The target is a general secretion pathway GspH domain-containing protein from Cyanobacteriota.

Target sequence: MHLQLAKRAIKVSAIALIALPITAHSTIAQHSPTTQPHINSPRSLTGQWVMASIDPDPKVRQKNGKYGISVTQNGNLLSIQPQIGIPLLGQLSGQQVRVSISPHQYILGDISNDANRVFLTISGASQPTAILIRVGSSGCPNRGNWTTTISSCNVSQQ

Starting minibinder sequence: MTKKELREQIKSLEAFVKDFEKKHPIIKEKGRKNREYIIEFSFLEFIYYATKALIKRLKKRLK

Computed backbone of the complex, before any changes:
Amino acid sequence: MHLQLAKRAIKVSAIALIALPITAHSTIAQHSPTTQPHINSPRSLTGQWVMASIDPDPKVRQKNGKYGISVTQNGNLLSIQPQIGIPLLGQLSGQQVRVSISPHQYILGDISNDANRVFLTISGASQPTAILIRVGSSGCPNRGNWTTTISSCNVSQQ
Amino acid sequence: MTKKELREQIKSLEAFVKDFEKKHPIIKEKGRKNREYIIEFSFLEFIYYATKALIKRLKKRLK
């Protein structure tokens, strides 16, 4: 009896809502932009991030505190600027970032669905060693400076 | 991963560690100089220590 209701709700609603919802002007044709091949760009990784260790080895976690990182994305290239230290370059492909450190070591970053977390795994590891948490996301409020923001950013909330 | 692949992975990661220590010898020094270096290279230092710990874990799997 209830089973007939579930099937038809899904079909076309998402397509119509991608167009601007100015209903009084919905008859004004915007031919090309509403159906571009790249419907939604992936959310930009540009922003401020807090990096924290989640390495399985407690000695690694103890040696490495939390750090501020500024990311600038241009297309599929990332400029990764730690609060202190040398900038690094990353390459974005889908939901994954690759950062080459040397011919023998690199980092893969797996981007969460909401792009508020990036899980960093060094080459050869079976689990992440670090996490990037976007400043301003849940558990990581922006406090207006790196010192206060880093101390307020809660890694265990995730 | 076969034991052969595991040995090759360890050898590659050891090459990274040796090269890093050659380029940044202060990472091996104790005391105040090491702390100053740590501040300057915090991201790279993180990767270095994580790689050293990973090598130890992978070597345990060979035994």

All structures and effects described here are model predictions, and none has been checked by experiment.

## Round 1

With the starting design as the reference, what do glycine in place of Phe46, glutamate in place of Ala50 and alanine in place of Thr51 do to binding?

Prediction: They weaken it. The binder shifts, losing Phe46's packing around target Met51 and Thr51's hydrogen bond to target Gln105. Glu50 forms hydrogen bonds but sits near the target's Asp55, where like charges probably repel.

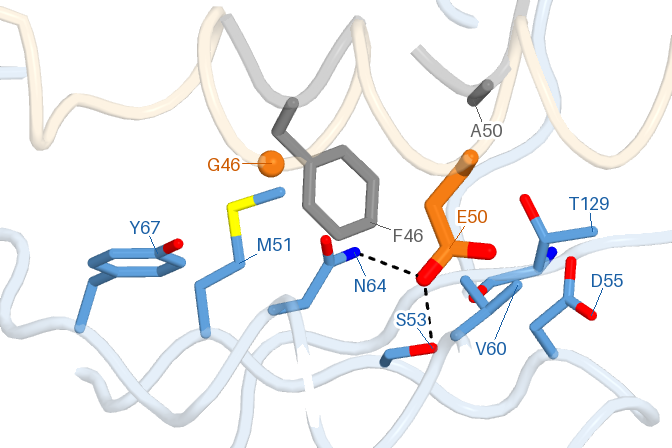
Glu50 and Gly46 near target Met51, Asp55 and Asn64, with old side chains gray, new ones orange and target residues blue. Here and below, any dashes link polar atoms that lie close in one sampled model; only those that persist from model to model count as bonds in the text.

## Round 2

Is there any binding benefit from alanine in place of Ile39 and glutamine in place of Glu40?

Prediction: No benefit, no harm. Ala39 gives up most of the packing against target Ile84, suggesting that this contact matters little. Position 40 only grazes the target either way. The reference stands.

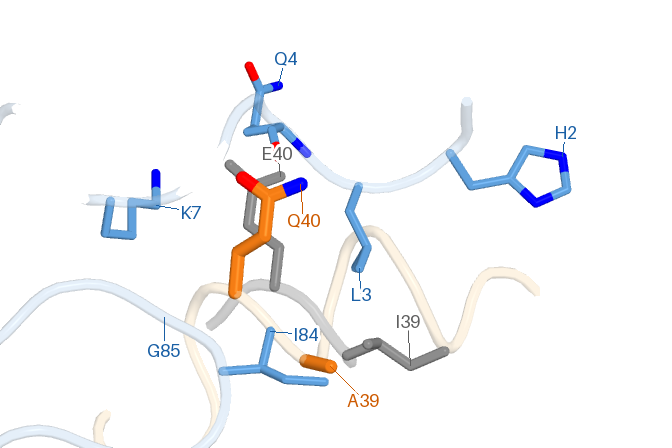
Ala39 and Gln40 with target Ile84 and Gly85.

## Round 3

For tighter binding, is it worth synthesizing a variant with isoleucine in place of Phe16, histidine in place of Phe46 and tryptophan in place of Leu54?

Prediction: No, it probably binds far worse. No reliable complex emerges. In the reference, Phe16 rests on target Ile101 and His104, Phe46 on target Met51, and Leu54 on target Ile122. Disturbing these patches together may be too much.

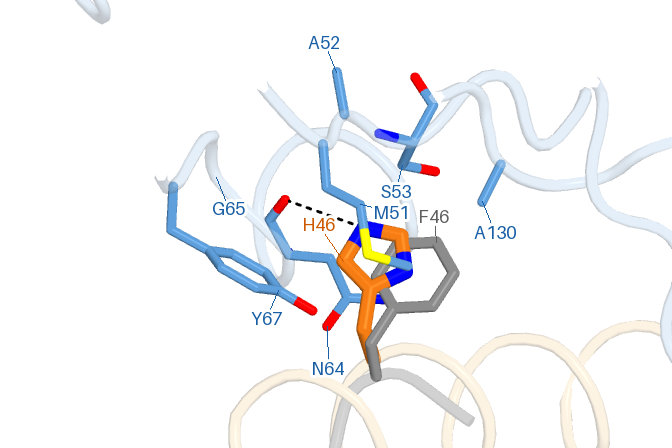
Histidine in place of Phe46, near target Met51, Asn64 and Tyr67.

## Round 4

How do histidine in place of Ala15, leucine in place of Ile39 and tryptophan in place of Phe46 affect binding?

Prediction: They weaken it. Trp46 reaches the target's hydrophobic Ile107, Leu120 and Ile122, but the binder moves, and positions 15 and 39 lose their hold on target His104 and Ile84. The larger ring may gain its packing at other contacts' expense.

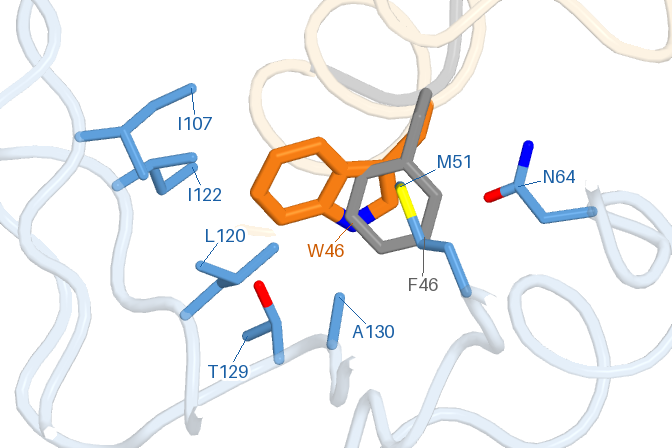
Tryptophan in place of Phe46 near target Met51, Ile107 and Ile122, with the old binder overlaid on the new pose.

## Round 5

Does binding benefit from glutamate in place of Ser12 and tyrosine in place of Leu54?

Prediction: No, they are a severe liability. The binder has no dependable placement. Ser12 normally hydrogen-bonds to target His104, while Leu54 fits against target Ile122, Gly124 and Ala125. Either larger replacement might crowd its site.

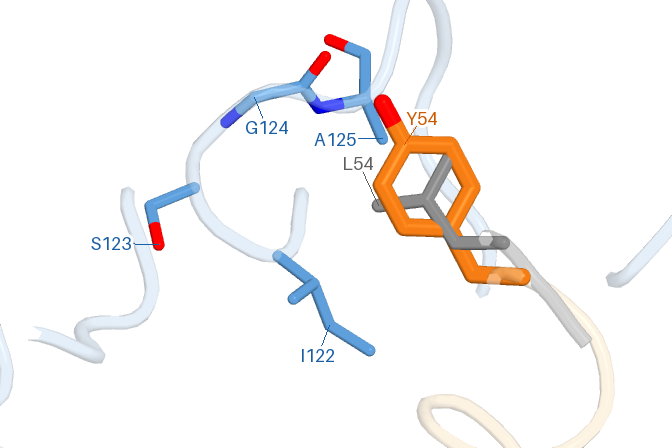
Tyrosine in place of Leu54, beside target Ile122 through Ala125.

## Round 6

Is a variant with glutamine in place of Glu40 and tyrosine in place of Phe46 worth making for tighter binding?

Prediction: Probably not; binding looks unchanged. Tyr46 keeps the ring against target Met51 and adds a hydrogen bond to target Thr129, but no longer packs on target Ser53 or Asn64, perhaps an even trade. Gln40 stays peripheral.

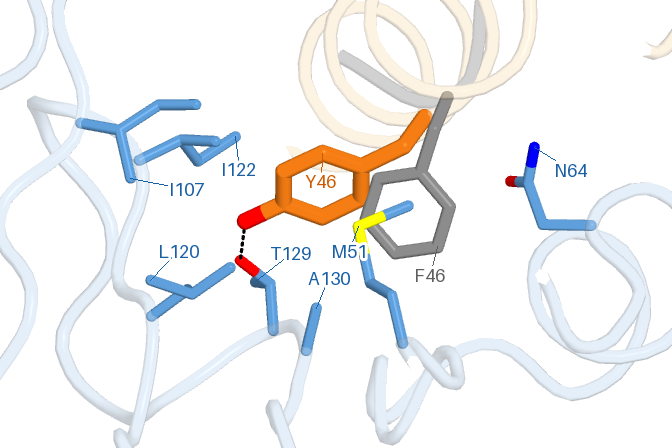
Tyrosine in place of Phe46, near target Met51, Ile122 and Thr129.

## Round 7

What happens to binding with asparagine in place of Ser12, leucine in place of Phe46 and asparagine in place of Ala53?

Prediction: It weakens. The binder shifts, and Asn12 lacks serine's hydrogen bond to target His104, a plausible cost. Leu46 keeps target Met51 but leaves Thr129 and Ala130, while Asn53 moves from target Asp57 to Val60.

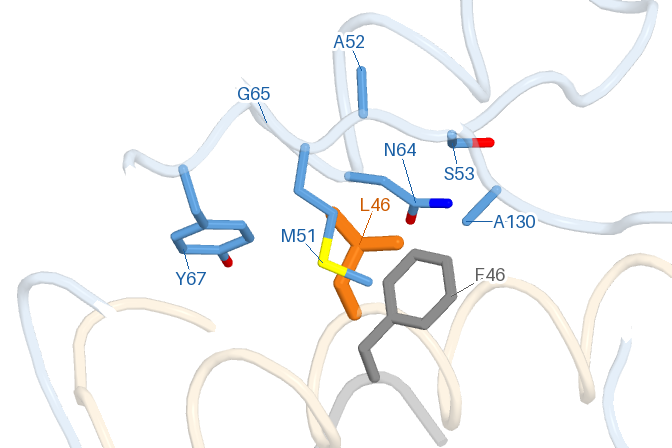
Leucine in place of Phe46, near target Met51, Ser53 and Tyr67.

## Round 8

Is anything gained from serine in place of Ala15, valine in place of Ile39 and tyrosine in place of Arg57?

Prediction: Nothing; binding suffers badly. No convincing pose is found. Neutral tyrosine cannot reproduce Arg57's salt bridge to target Asp55, a likely cost, though the smaller changes beside target His104 and Ile84 may contribute.

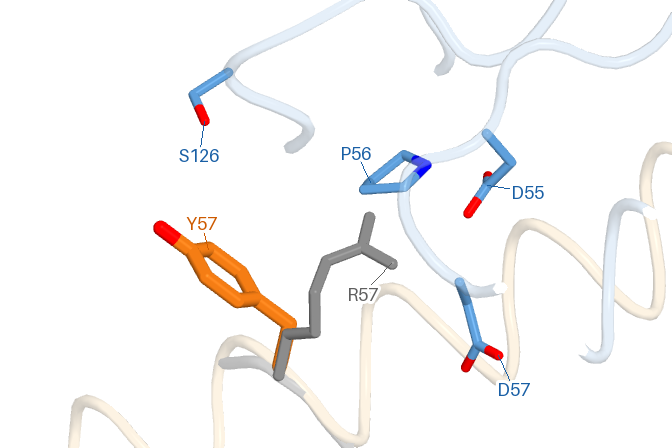
Tyrosine in place of Arg57 near target Asp55 and Pro56, overlaid on the reference pose.

## Round 9

Would valine in place of Ile39 and methionine in place of Leu54 be worth synthesizing for tighter binding?

Prediction: No, this variant probably binds worse. Met54 leaves leucine's site beside target Ile122 for target Gln127 and Thr129. Val39 gains a backbone hydrogen bond to target Gly85, but the displaced binder loses Ser12's and Ala15's contacts with target His104. Leucine's shape may help hold the pose.

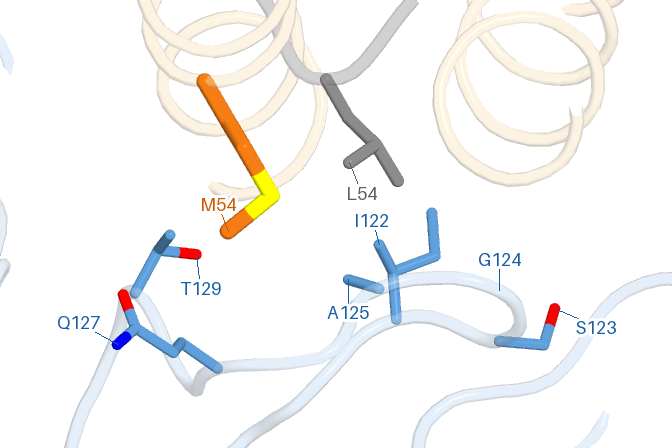
Methionine in place of Leu54, with target Ile122, Gln127 and Thr129.

## Round 10

What do asparagine in place of Phe43, histidine in place of Phe46 and tryptophan in place of Ala50 do to binding?

Prediction: They weaken it greatly. Phe43 occupies a hydrophobic pocket lined by target Met51, Ile69, Leu88 and Ile107, which polar Asn43 abandons for the target's loop at Ile86. The binder shifts, with Trp50 on target Met51 and His46 on target Asn64. Vacating the pocket is probably costly.

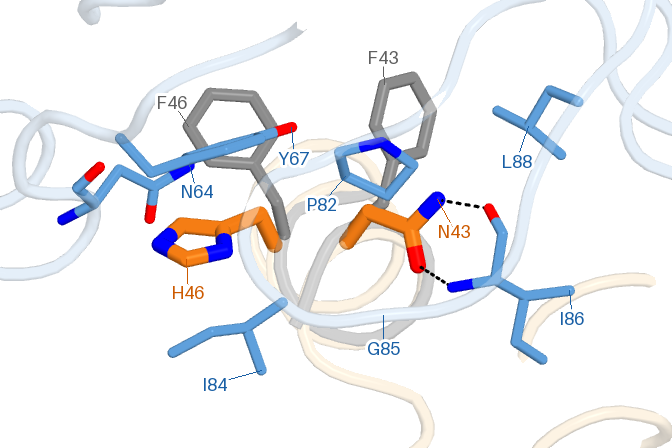
Asn43 and His46 near target Asn64, Tyr67 and Ile86, with the old binder overlaid on the new pose.

## Round 11

Is there any binding benefit from glycine in place of Phe46 and valine in place of Ile47?

Prediction: Yes, a benefit is expected, and this becomes the reference. Gly46 trades ring packing for a backbone hydrogen bond to target Asn64. Val47 keeps target Ile107 but releases Ile122. Smaller side chains may let the binder's second helix seat better. Gly46 also features in round 1, so that setback may stem from its companions.

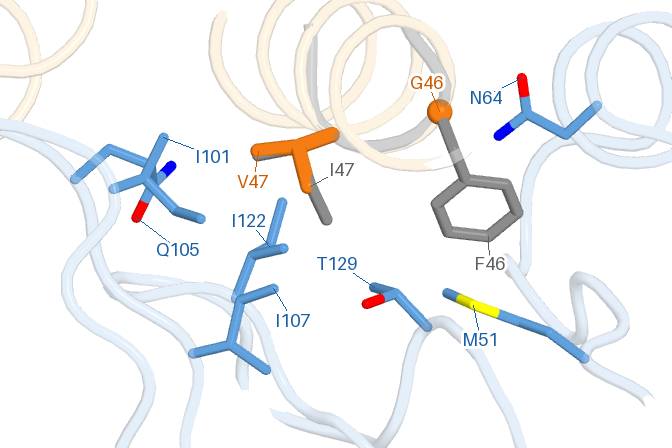
Gly46 and Val47 with target Asn64, Ile107 and Ile122.

## Round 12

If tighter binding is the goal, should I synthesize leucine in place of Ala15, methionine in place of Phe43 and asparagine in place of Tyr49?

Prediction: Yes, likely worth it, and all are carried forward. Flexible Met43 keeps the pocket hydrophobic, giving up target Ile107 but reaching Tyr67 and Ile80. Asn49 retains contact with target Lys63 and adds a hydrogen bond to target Asn64. Leu15 offers target His104 more nonpolar surface. Their separate contributions are unknown.

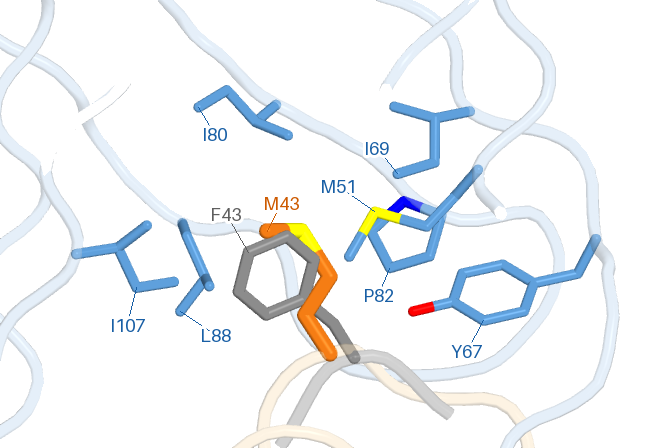
Methionine in place of Phe43, among target Tyr67, Ile69, Ile80 and Leu88.

## Round 13

How does binding respond to valine in place of Tyr37, phenylalanine in place of Leu44 and alanine in place of Gly46?

Prediction: It holds steady, and the reference stays. Position 37 has no lasting target contact either way. Phe44 covers the same target Ile86, Leu88 and Ile101 as leucine, and Ala46 preserves the backbone bond to target Asn64, which may explain the tolerance.

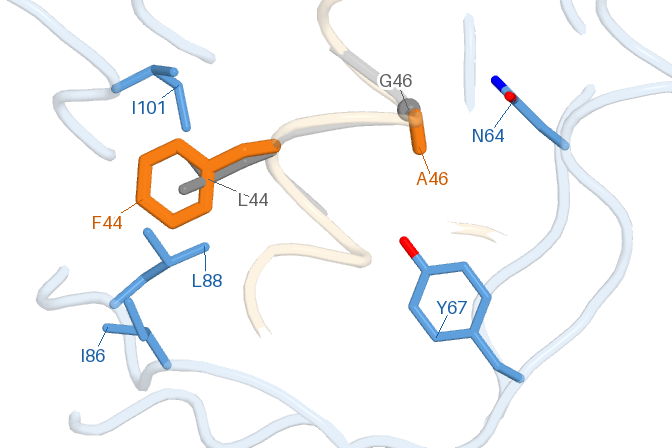
Phe44 and Ala46 with target Asn64, Ile86, Leu88 and Ile101.

## Round 14

Is there any advantage to tyrosine in place of both Arg57 and Leu58?

Prediction: None; the pair is a major liability. The complex cannot be placed with confidence. Leu58 only brushes target Gly124, whereas Arg57 pairs with target Asp55 and rests on Pro56. As in round 8, suspicion falls on the lost charge pair, though it is never removed alone.

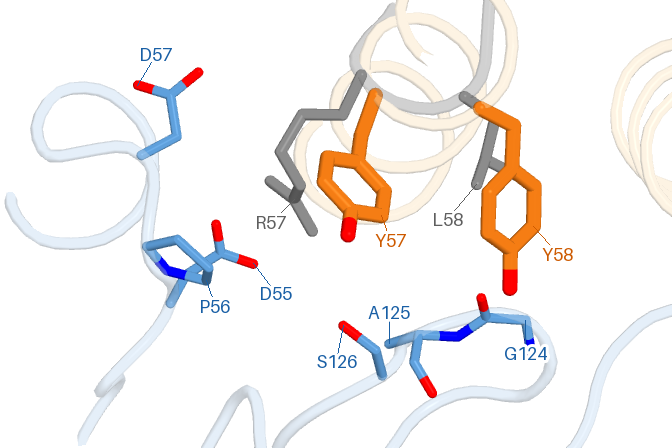
Tyr57 and Tyr58 near target Asp55, Pro56 and Gly124, overlaid on the reference pose.

## Round 15

Is a variant with asparagine in place of Leu13, glutamine in place of Glu40 and lysine in place of Ser42 worth making for tighter binding?

Prediction: Yes, probably, and it becomes the reference. Where leucine hardly touched, Asn13 hydrogen-bonds to the backbone of target Ser123, a residue that binder Gln9 now bonds to as well. Lys42 lays its long chain against target Tyr67. Gln40 makes a backbone bond to target Ile86, but its presence in the neutral rounds 2 and 6 suggests the others matter more.

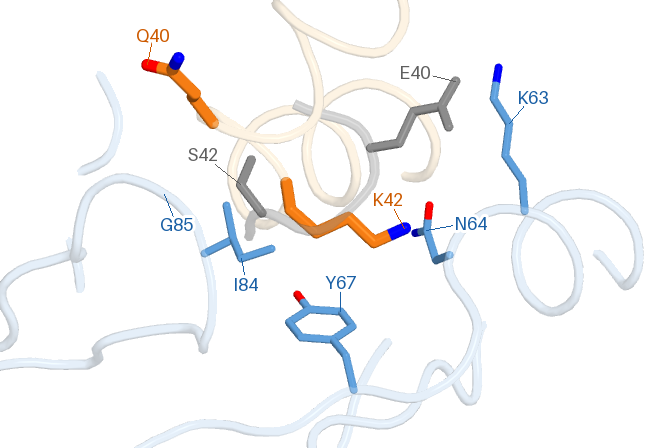
Lys42 and Gln40 near target Tyr67, Ile84 and Gly85.

## Round 16

What do alanine in place of Asp19, valine in place of Ala53 and valine in place of Leu54 do to binding?

Prediction: They weaken it. The shorter Val54 no longer reaches target Ile122, Val53 loses target Asp57, and binder Gly46 loses its bond to target Asn64. Asp19 only skims target His104, so the valines seem the likelier cause.

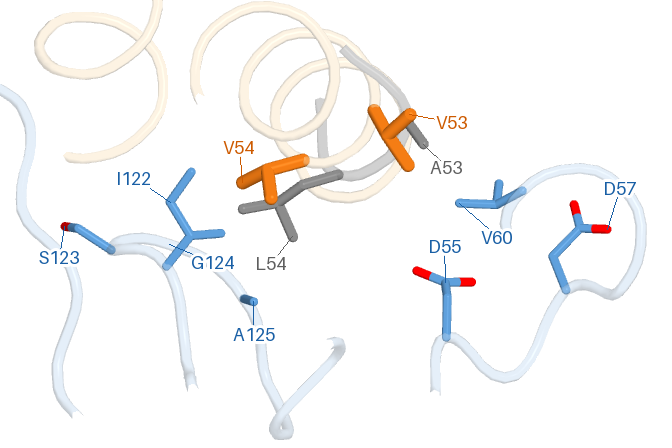
Val53 and Val54 with target Asp57, Ile122, Gly124 and Ala125.

## Round 17

Does binding gain from glutamine in place of Asn13 and lysine in place of Ala50?

Prediction: No, it falls sharply. No trustworthy pose remains. The longer Gln13 may miss asparagine's bond to target Ser123, and lysine may not fit where Ala50 faces target Asp55, Val60 and Ile122. Glutamate and tryptophan at position 50 also accompany losses, hinting at limited room whatever the charge.

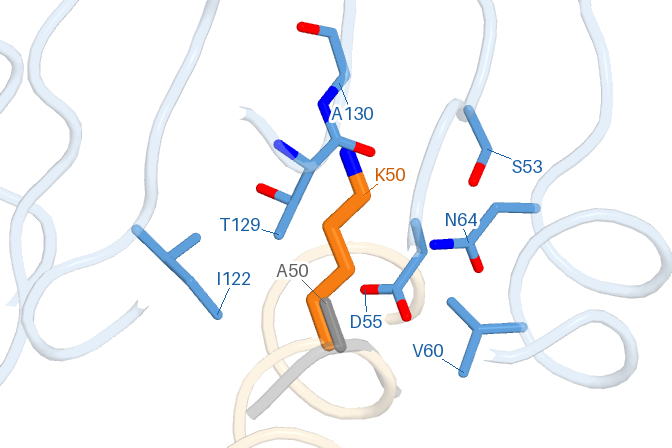
Lysine in place of Ala50 near target Asp55, Val60 and Ile122, overlaid on the reference pose.

## Round 18

For tighter binding, are arginine in place of Leu15 and asparagine in place of Val47 worth synthesizing?

Prediction: No, binding is probably much worse. Arg15 still lies against target His104, but binder Phe16 loses that contact and Gln9 releases target Ser123. Asn47 swaps packing on target Ile107 for a hydrogen bond to target Gln105, probably a poor exchange on a hydrophobic surface.

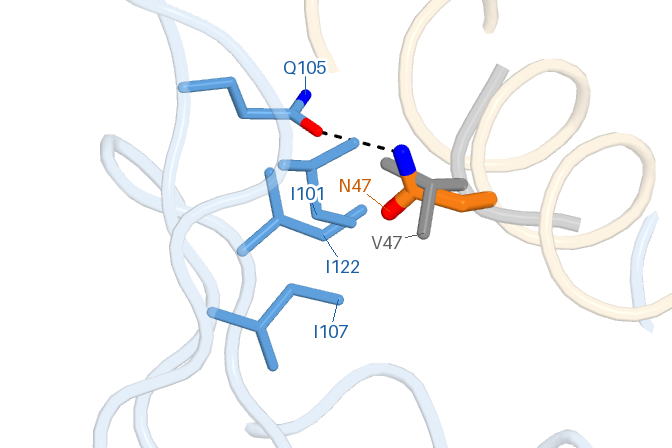
Asparagine in place of Val47, near target Gln105 and Ile107.

## Round 19

What is the effect on binding of asparagine in place of Phe16, serine in place of Gln40 and phenylalanine in place of Ala53?

Prediction: It weakens greatly. The model finds no settled complex. Asn16 removes the ring covering target Ile101, His104 and Gln105, and Phe53 may crowd target Asp57. Serine could in principle keep Gln40's backbone bond, making it the lesser suspect.

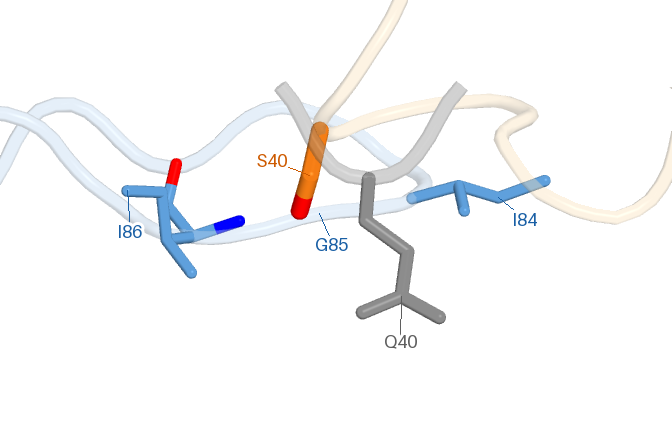
Serine in place of Gln40 near target Ile84 through Ile86, overlaid on the reference pose.

## What this target wants

The best design is that of round 15, which also carries the mutations from rounds 11 and 12. It is predicted to bind far better than the start, with a confidently modelled interface.

Final sequence: MTKKELREQIKSNELFVKDFEKKHPIIKEKGRKNREYIIQFKMLEGVYNATKALIKRLKKRLK

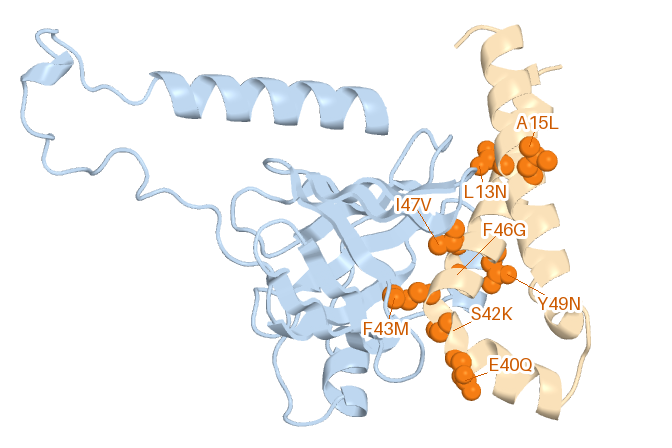
The final complex, with the target pale blue, the binder pale orange and mutated side chains as orange spheres.

The predictions favor a hydrophobic core on the binder's second helix: methionine at 43 in the pocket around target Ile69, Ile80 and Leu88, leucine or phenylalanine at 44, valine at 47 against target Ile107, and leucine at 54 against target Ile122. On the first helix, they favor Leu15 and Phe16 against target His104.

Around this core they favor well-placed polar groups: Gln9 and Asn13 for target Ser123, Ser12 for target His104, Asn49 for target Asn64, Thr51 for target Gln105, and Arg57 for target Asp55. Lys42 suits target Tyr67. Glycine or alanine serves at 46, leaving the backbone to bond with target Asn64, and alanine suits 50 and 53. Positions 37, 39 and 40 appear more forgiving.

The predictions disfavor asparagine at 43 or 47, larger residues at 12, 50 or 53, and replacing Phe16, Leu54 or Arg57. Because mutations always come in groups, each of these preferences remains an inference.